The binder covered a stretch of the 4'-phosphopantetheinyl transferase psf-1 from Blastopirellula that comprised a partly hydrophobic patch, an arginine-rich flank, and a region where acidic side chains lay near a tryptophan.

Target sequence: MIRLPEARGSRLAPLTGMSAEALHLWSIPLRAGKSQVAQLRAVLSASEREKADSFLLEAQTVRYTICRGAVRQILAEYLQLSPNQLALTTGEFGKPLLEHRDSIWFNVSHSGDLAVLAVSTIGEVGVDIEQVRQIRGLSRMIDRCLAPYERPEVLRLPSAEQDRQFLRYWTHKEAYLKTFGVGIRRPLEKLEIDLSAPPARRVIDHGDRSAQERSASITEFCPAEGYVGAISVCGSIPAEIAAQAWVGGRFRAQRVG

Starting binder, a 91-residue minibinder: MAEEILKQLKKAVKQTENEENAGFDLEVILNLADKLIKELKKEGKKDEDIDKLDELLDDAEFYLMRYSKTGDPEFFKSFFKAMKKFIKAAL

A model of the two together, with the target as the first chain:
């Protein structure tokens, strides 16, 4: 299982030269110093800055600013643009999309103080991460979200392990649904996945017979200690997935001054 | 103590019904509701009333989790519908 590196202020491997069948994962810590947050805010669009200022809590303004600023910095490097030159639009159900670009796909997920960005040249991509925690009303969530075959795979575990196992199913199903951009309202209990199978895994979608013709593959990864994560791509998961930690300020020091 | 938390919760719900708010903001509402349940328990509210509040908050958490992953406004609406029922049940 792939484990994302922690951001430590060190330089990361270069991102340049992305091949036609590449999949990259980025870990983005959602904590940063005040000067770094200010620099990330400066690369946001006017509407993104307005959204950042609309949150009730300053901590959430900071998390949004870091996440969206880092996404702009990272995608700008792939596209050889300035981060504020990126034209991000909103697709169906709020998924951010690159305006007028079909050559790369991306998806973002956040939980706790961590975000993950997936970037793909293979096809549409979905990513989901969750901080392992006690799930409120876990037995109700199991009934709502898991297929009948899946429920015993959680319930037979010691109670201390059930939340993590539920979240493994949850992240796989969310990553799968986010890959398509449609069918997001599909009942999760109609999706079936075998977590005992080695990656790449496939979802059996009992609510949509045409879904079996889609070539979506899912692999599991470790976003950080105490997290679970899954990534799904329309196409084959490559044998090698490049994983990197985003280190803020790197763009500023070298390019914008 | 419970009365003040309920007042804060009502205000937070009214301020955040805008569909432009992301999932980052809605966790504040769940945290306030959880705090309210704990305070009502301390004040001796009946177990069956607490169970009802827990069920409504479980519904709200499910809708928040779906909304934060999908951005689907139907889940956003459902979250606030559950929270309004929660507020009504809390008195």
């Amino acid at each position: 299982m792939i484990r994302l590196p922690e951001a430590r202020g060190s330089r990361l491997a270069p991102l340049t030269g992305m091949s036609a069948e590449a999949l990259h994962l980025w870990s983005i810590p959602l904590r940063a110093g005040k000067s770094q947050v200010a620099q990330l805010r400066a690369v946001l669009s006017a509407s993104e800055r307005e959204k950042a200022d609309s949150f009730l809590l300053e901590a959430q303004t900071v998390r949004y600013t870091i996440c969206r600023g880092a996404v702009r910095q990272i995608l700008a490097e792939y596209l050889q643009l300035s981060p504020n030159q990126l034209a991000l639009t909103t697709g169906e159900f709020g998924k951010p999309l690159l305006e007028h670009r079909d050559s790369i796909w991306f998806n973002v997920s956040h939980s706790g103080d961590l975000a993950v960005l997936a970037v793909s040249t293979i096809g549409e991509v979905g990513v989901d991460i969750e901080q392992v925690r006690q799930i409120r009303g876990l037995s109700r969530m199991i009934d709502r979200c898991l297929a009948p075959y899946e429920r015993p795979e959680v319930l037979r575990l010691p109670s201390a392990e059930q939340d993590r196992q539920f979240l493994r199913y949850w992240t796989h199903k969310e990553a799968y649904l986010k890959t398509f951009g449609v069918g997001i309202r599909r009942p999760l209990e109609k999706l079936e996945i075998d977590l005992s199978a080695p990656p790449a895994r496939r979802v059996i979608d009992h609510g949509d017979r045409s879904a079996q013709e889609r070539s979506a593959s899912i692999t599991e990864f470790c976003p950080a200690e105490g997290y679970v994560g899954a990534i799904s791509v329309c196409g084959s998961i490559p044998a090698e997935i490049a994983a990197q930690a985003w280190v803020g300020g790197r763009f500023r020091a070298q390019r914008v001054g | 103590m419970a009365e003040e938390i309920l007042k804060q919760l009502k205000k937070a719900v009214k301020q955040t019904e805008n569909e432009e708010n992301a999932g980052f903001d809605l966790e504040v509402i769940l945290n306030l509701a959880d705090k309210l349940i704990k305070e009502l328990k301390k004040e001796g509210k009946k177990d069956e009333d607490i169970d009802k509040l827990d069920e409504l908050l479980d519904d709200a958490e499910f809708y928040l989790m779906r909304y934060s992953k999908t951005g689907d406004p139907e889940f956003f609406k459902s979250f606030f519908k559950a929270m309004k029922k929660f507020i009504k049940a809390a008195l």

All structures and outcomes here were computed, and none was tested experimentally. Each design changed binder residues in the baseline, the best design up to that point.

## Design 1: Helices 3 and 4

Phe62Ile with Glu74Gln was annotated as reducing predicted affinity. Phe62 had rested against the target's Met141, Arg144 and Cys145, and the smaller, branched isoleucine no longer reached Cys145. Gln74 hydrogen-bonded to target Arg185, but the binder's Arg66 and Thr70 lost hold of target Ile184.

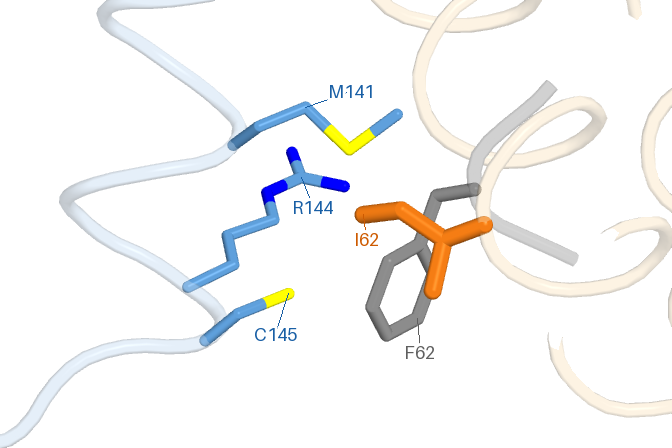
Phe62Ile beside target Met141, Arg144 and Cys145, with the old side chain gray, the new one orange and target residues blue. Dashes in these pictures mark polar contacts in a single prediction; the description keeps to bonds found in a majority of the models.

## Design 2: Two acidic positions

The Asp25Arg and Glu55Asp changes lowered predicted affinity. Asp55 kept the salt bridge to target Arg140, so the likelier cost was Arg25, which gave up aspartate's contact with target Phe55 and its hydrogen bond to the Leu56 backbone.

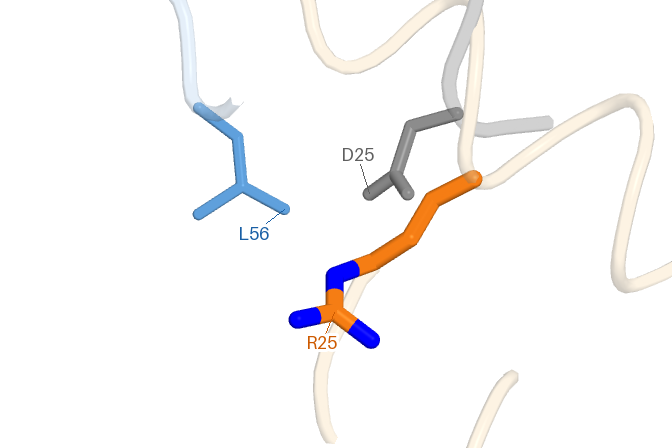
Asp25Arg near target Leu56, with the old binder laid onto the new pose.

## Design 3: Charges and a methionine

With Asp34Arg, Glu55Lys and Met65Gln, recognition was expected to deteriorate sharply. Salt bridges to the target's Arg136 and Arg140 vanished, and Arg34 put positive charge beside Arg136. The polar Gln65 also lost target Met141. Any of these could have contributed.

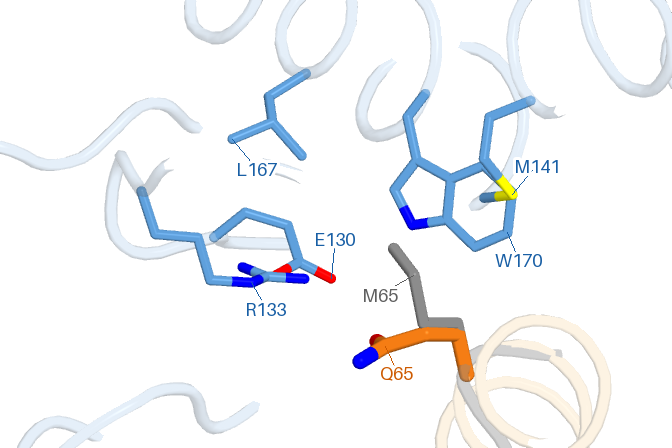
Met65Gln among target Met141, Leu167 and Trp170.

## Design 4: Larger hydrophobic groups

For Asp25Leu with Arg66Trp, the computed verdict was strongly detrimental. No reliable binding arrangement emerged, so new contacts could not be read. Leucine could not supply Asp25's side-chain hydrogen bond, nor tryptophan Arg66's salt bridge to target Glu174.

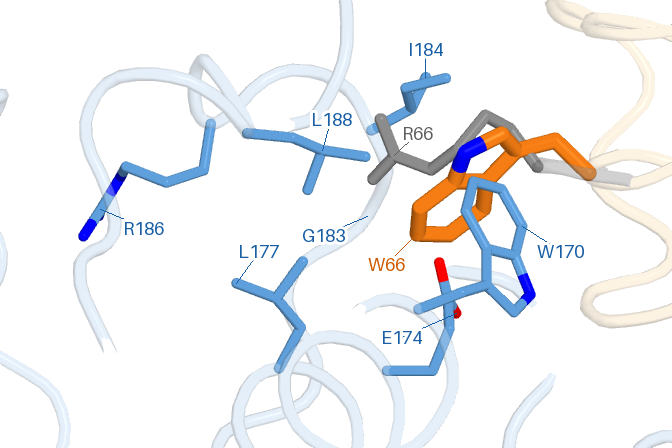
Arg66Trp near target Trp170, Glu174, Ile184 and Leu188.

## Design 5: Polar substitutions

Phe24Tyr, Asp25Asn and Thr70Asn were together annotated as neutral for predicted affinity, and were not kept. Tyr24 preserved most of the ring's contacts and hydrogen-bonded to target His110. Asn25 still bonded to the target's Leu56 backbone, adding Ser54, and Asn70 stayed against Ile184. Each largely did its predecessor's job.

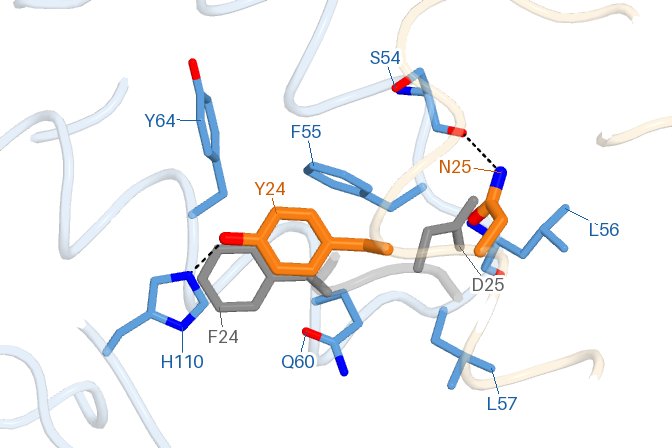
Phe24Tyr and Asp25Asn with target Ser54, Phe55, Leu56 and His110.

## Design 6: A loop and helix 3

The Ala22Thr, Phe62Pro and Lys69Arg changes greatly reduced predicted affinity. Thr22 gained contacts, and Arg69 retained salt bridges to target Asp128 and Glu130. Pro62, however, kept only target Met141, and proline's tendency to disrupt helices made it the main suspect.

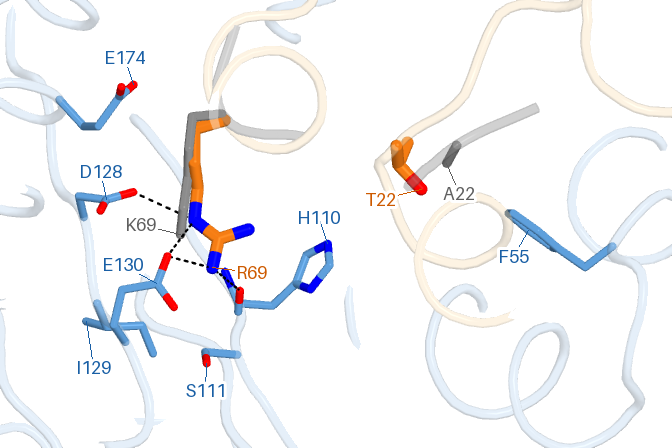
Lys69Arg and Ala22Thr with target Phe55, His110, Asp128, Glu130 and Glu174.

## Design 7: Aliphatic side chains

With Ile37Val and Phe62Leu, recognition was expected to stay about the same, and the baseline stood. Position 37 had only grazed the target. Leu62 traded target Cys145 for Trp170 while keeping Met141 and Arg144, suggesting that aromaticity was not essential here.

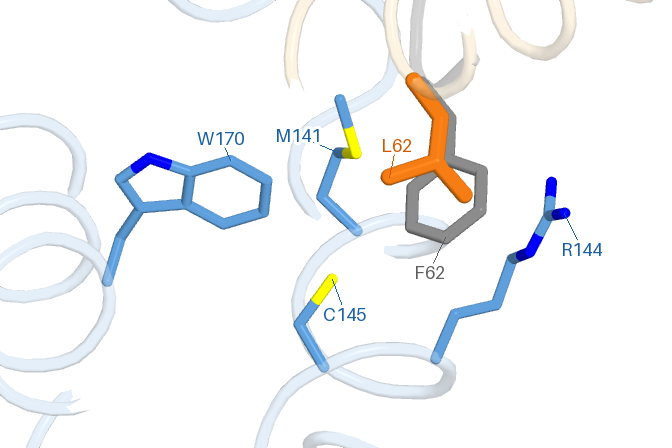
Phe62Leu among target Met141, Arg144, Cys145 and Trp170.

## Design 8: Helix 3 and the following loop

The predicted verdict on Tyr63Lys, Met65Ile and Asp72Ser was strongly unfavorable. Ile65 lost target Met141, and Ser72 lost the salt bridge to target Arg185. Neither residue at position 63 made lasting contact, although lysine added positive charge near an already basic surface.

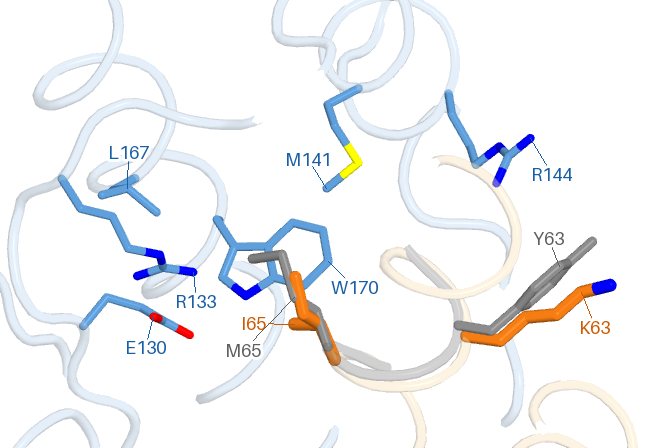
Met65Ile and Tyr63Lys near target Met141, Arg144 and Trp170.

## Design 9: A hydroxyl and a thioether

Phe62Tyr with Asp72Met was annotated as making little difference to modelled affinity, and was set aside. Tyr62 met the same target residues as phenylalanine. Met72 lay along target Gly183, Ile184 and Arg185, perhaps compensating for the lost salt bridge.

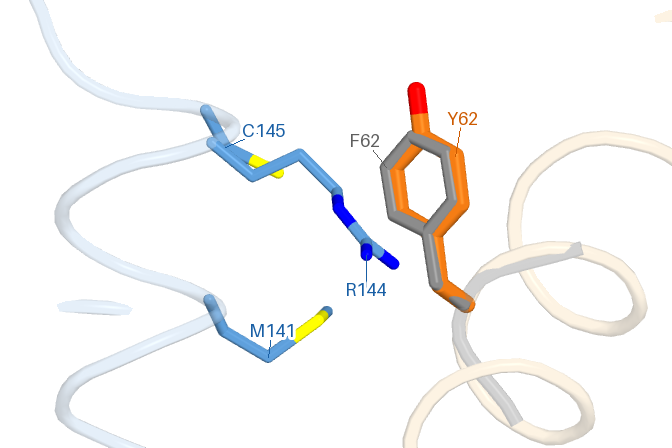
Phe62Tyr against target Met141, Arg144 and Cys145.

## Design 10: Positions 24 and 69

The Phe24Arg and Lys69Asp changes enhanced predicted affinity, and both entered the baseline. Arg24 hydrogen-bonded to target His110 but covered less surface than the ring. Asp69 gave up lysine's salt bridges and sat near the like-charged target Asp128, Glu130 and Glu174, while gaining hydrogen bonds to Trp170 and Lys178.

The binder's Phe62 also reached target Trp170, and its Tyr63 bonded to Arg144. Helix 3 may have seated better, but the contacts did not fully explain the gain.

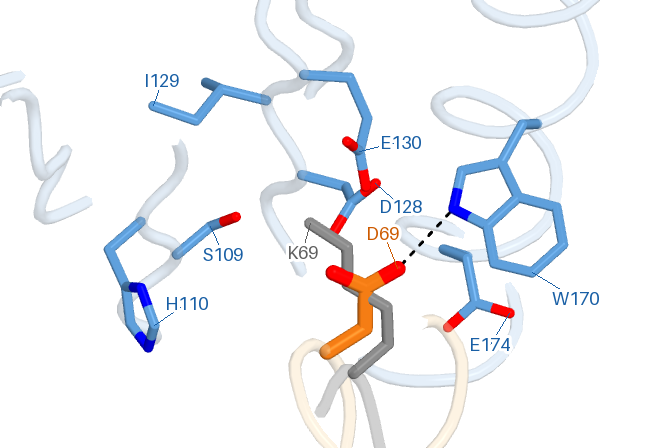
Lys69Asp among target Asp128, Glu130, Trp170 and Glu174.

## Design 11: Helices 2 and 3

With Arg24Tyr, Ile37Leu and Asp58Gln, recognition was expected to improve, and all were carried forward. Tyr24 restored ring contacts with the target's Phe55, Arg63 and Tyr64, while Leu37 remained peripheral. Gln58 exchanged salt bridges for a hydrogen bond to target Arg140 and contact with Arg136 and Gly137. The binder's Glu27 also paired with target Arg63. Broader packing plausibly helped, though no change was tested alone.

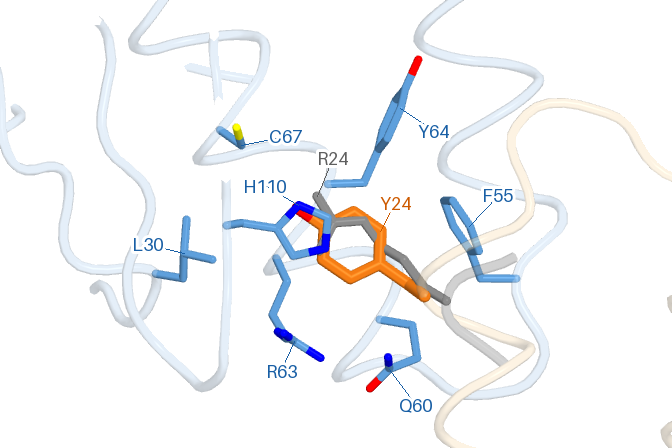
Arg24Tyr among target Phe55, Gln60, Arg63, Tyr64 and His110.

## Design 12: Positions 15, 20 and 66

For Gln15Asn, Glu20Gln and Arg66Ile, the computed verdict was detrimental. The shorter Asn15 scarcely reached target Leu56, while Gln20 kept the backbone hydrogen bond to Lys51. Ile66 retained only target Trp170, losing arginine's contacts with Glu174, Ile184 and Leu188, probably the larger cost.

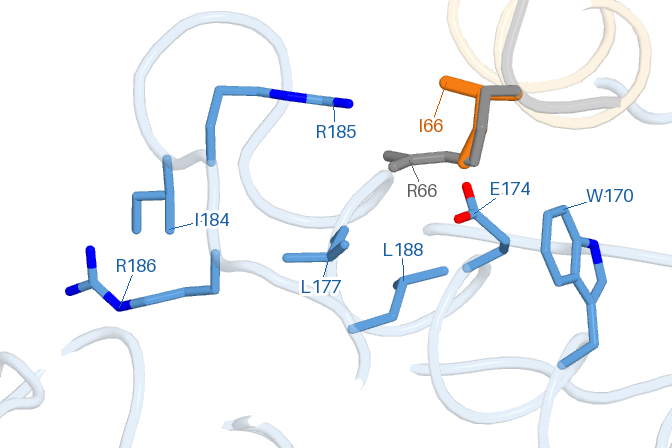
Arg66Ile near target Trp170, Glu174, Ile184 and Leu188.

## Design 13: Positions 62 and 69

Phe62Leu with Asp69Glu was annotated as weakening predicted binding. Leu62 again missed target Cys145. The longer Glu69 formed a salt bridge with target Lys178 but lost the hydrogen bond to Trp170. Leucine's earlier tolerance pointed toward Glu69, although the baseline had since changed.

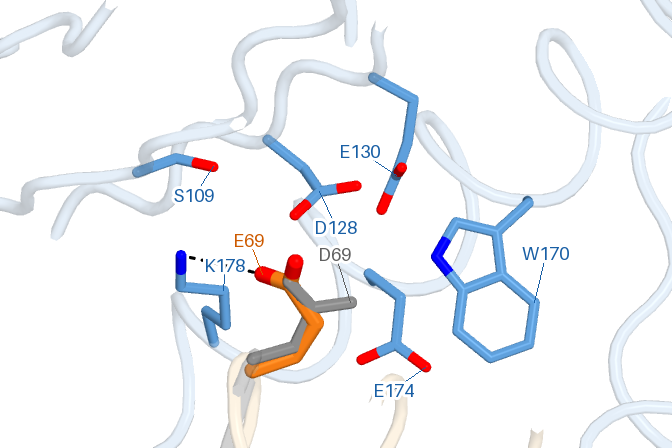
Asp69Glu with target Asp128, Glu130, Trp170, Glu174 and Lys178.

## Design 14: Positions 20 and 66

The Glu20Gln and Arg66Pro changes reduced predicted affinity severely. Gln20 again kept its backbone bond. Pro66 touched only target Trp170, while the binder's Phe62 and Asp69 lost their interactions with that ring, consistent with a distorted helix.

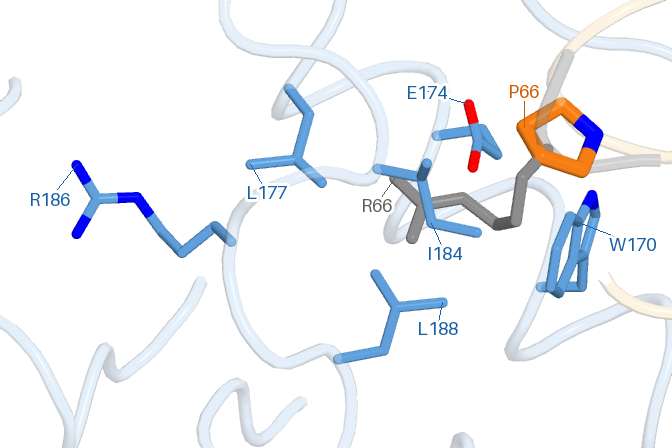
Arg66Pro near target Trp170, Glu174, Ile184 and Leu188.

## Design 15: Two serines

With Ala12Ser and Asp72Ser, recognition was expected to remain much as before, so neither was adopted. Ser12 still touched target Leu56, while Ser72 lost Arg185. That salt bridge therefore seemed dispensable, shifting suspicion in design 8 toward positions 63 and 65.

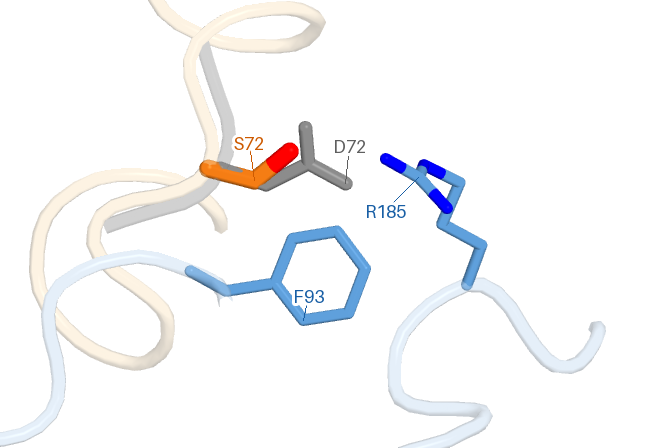
Asp72Ser near target Phe93 and Arg185.

## Design 16: Three carboxylates

The predicted verdict on Glu20Asp, Glu27Asp and Asp34His was unfavorable. Asp20 kept the backbone bond to target Lys51, but the shorter Asp27 no longer reached Arg63. His34 leaned on target Arg136 without aspartate's salt bridge. Losing these charge pairs probably explained the decline.

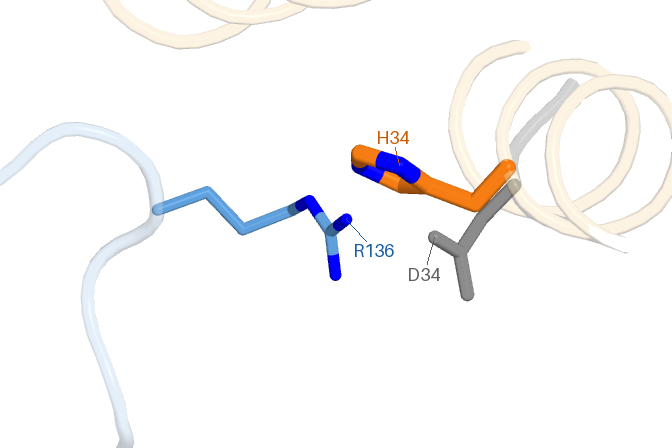
Asp34His beside target Arg136.

## Design 17: Along helix 3

Glu55Leu, Glu61Gln and Thr70Gln were annotated as enhancing predicted affinity, and became the baseline. Leu55 settled against target Arg140, which glutamate had by then only brushed. Gln61 replaced salt bridges to target Arg133 and Arg136 with packing and a hydrogen bond to the Arg136 backbone. Gln70 left target Ile184 and bonded to Glu174. These gains apparently outweighed the lost contacts, but the credit could not be divided.

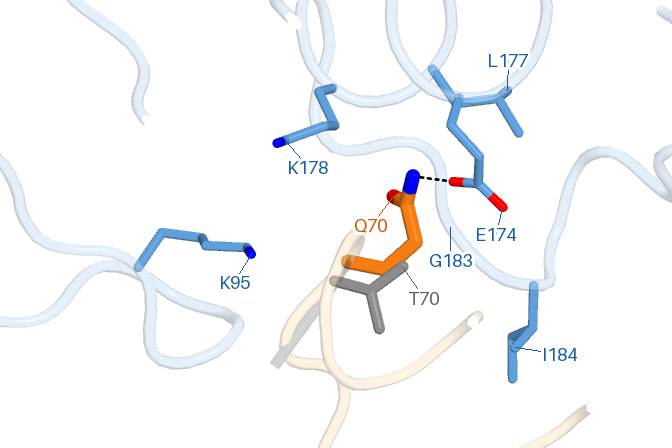
Thr70Gln near target Glu174, Lys178 and Ile184.

## What this target favored

Design 17 was the best overall, with a confidently modelled interface and far better predicted binding than the start. It carried Phe24Tyr, Ile37Leu, Glu55Leu, Asp58Gln, Glu61Gln, Lys69Asp and Thr70Gln.

Final binder: MAEEILKQLKKAVKQTENEENAGYDLEVILNLADKLLKELKKEGKKDEDIDKLDLLLQDAQFYLMRYSDQGDPEFFKSFFKAMKKFIKAAL

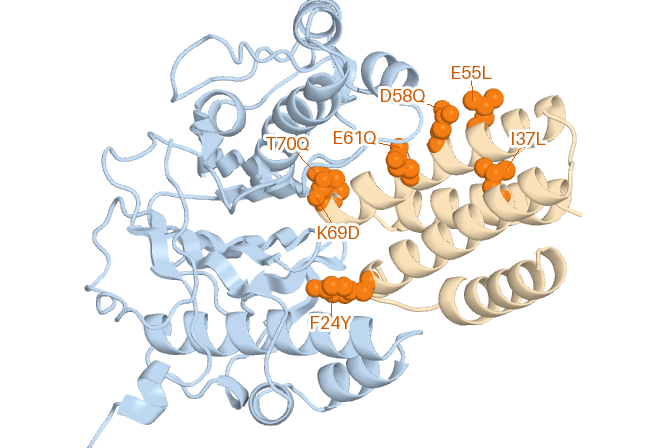
The final complex, with the target pale blue, the binder pale orange and side chains that differ from the start as orange spheres.

On binder helix 2, the predictions favored an aromatic ring at 24 against the target's Phe55, Tyr64 and His110, although arginine appeared in one improved design. Position 25 suited a small hydrogen-bonding residue facing the target's Leu56 backbone. Along the target's Arg136 and Arg140, they favored aspartate at binder position 34, leucine at 55 and glutamines at 58 and 61, so a basic surface did not need acids everywhere.

Around target Met141 and Trp170, they favored a large hydrophobic side chain at binder position 62, methionine at 65, arginine at 66 to pair with target Glu174, and hydrogen-bonding partners at 69 and 70, namely aspartate and glutamine. Position 72 was permissive. The predictions argued against proline in helix 3, replacing the binder's Arg66, and adding positive charge opposite the target's arginines.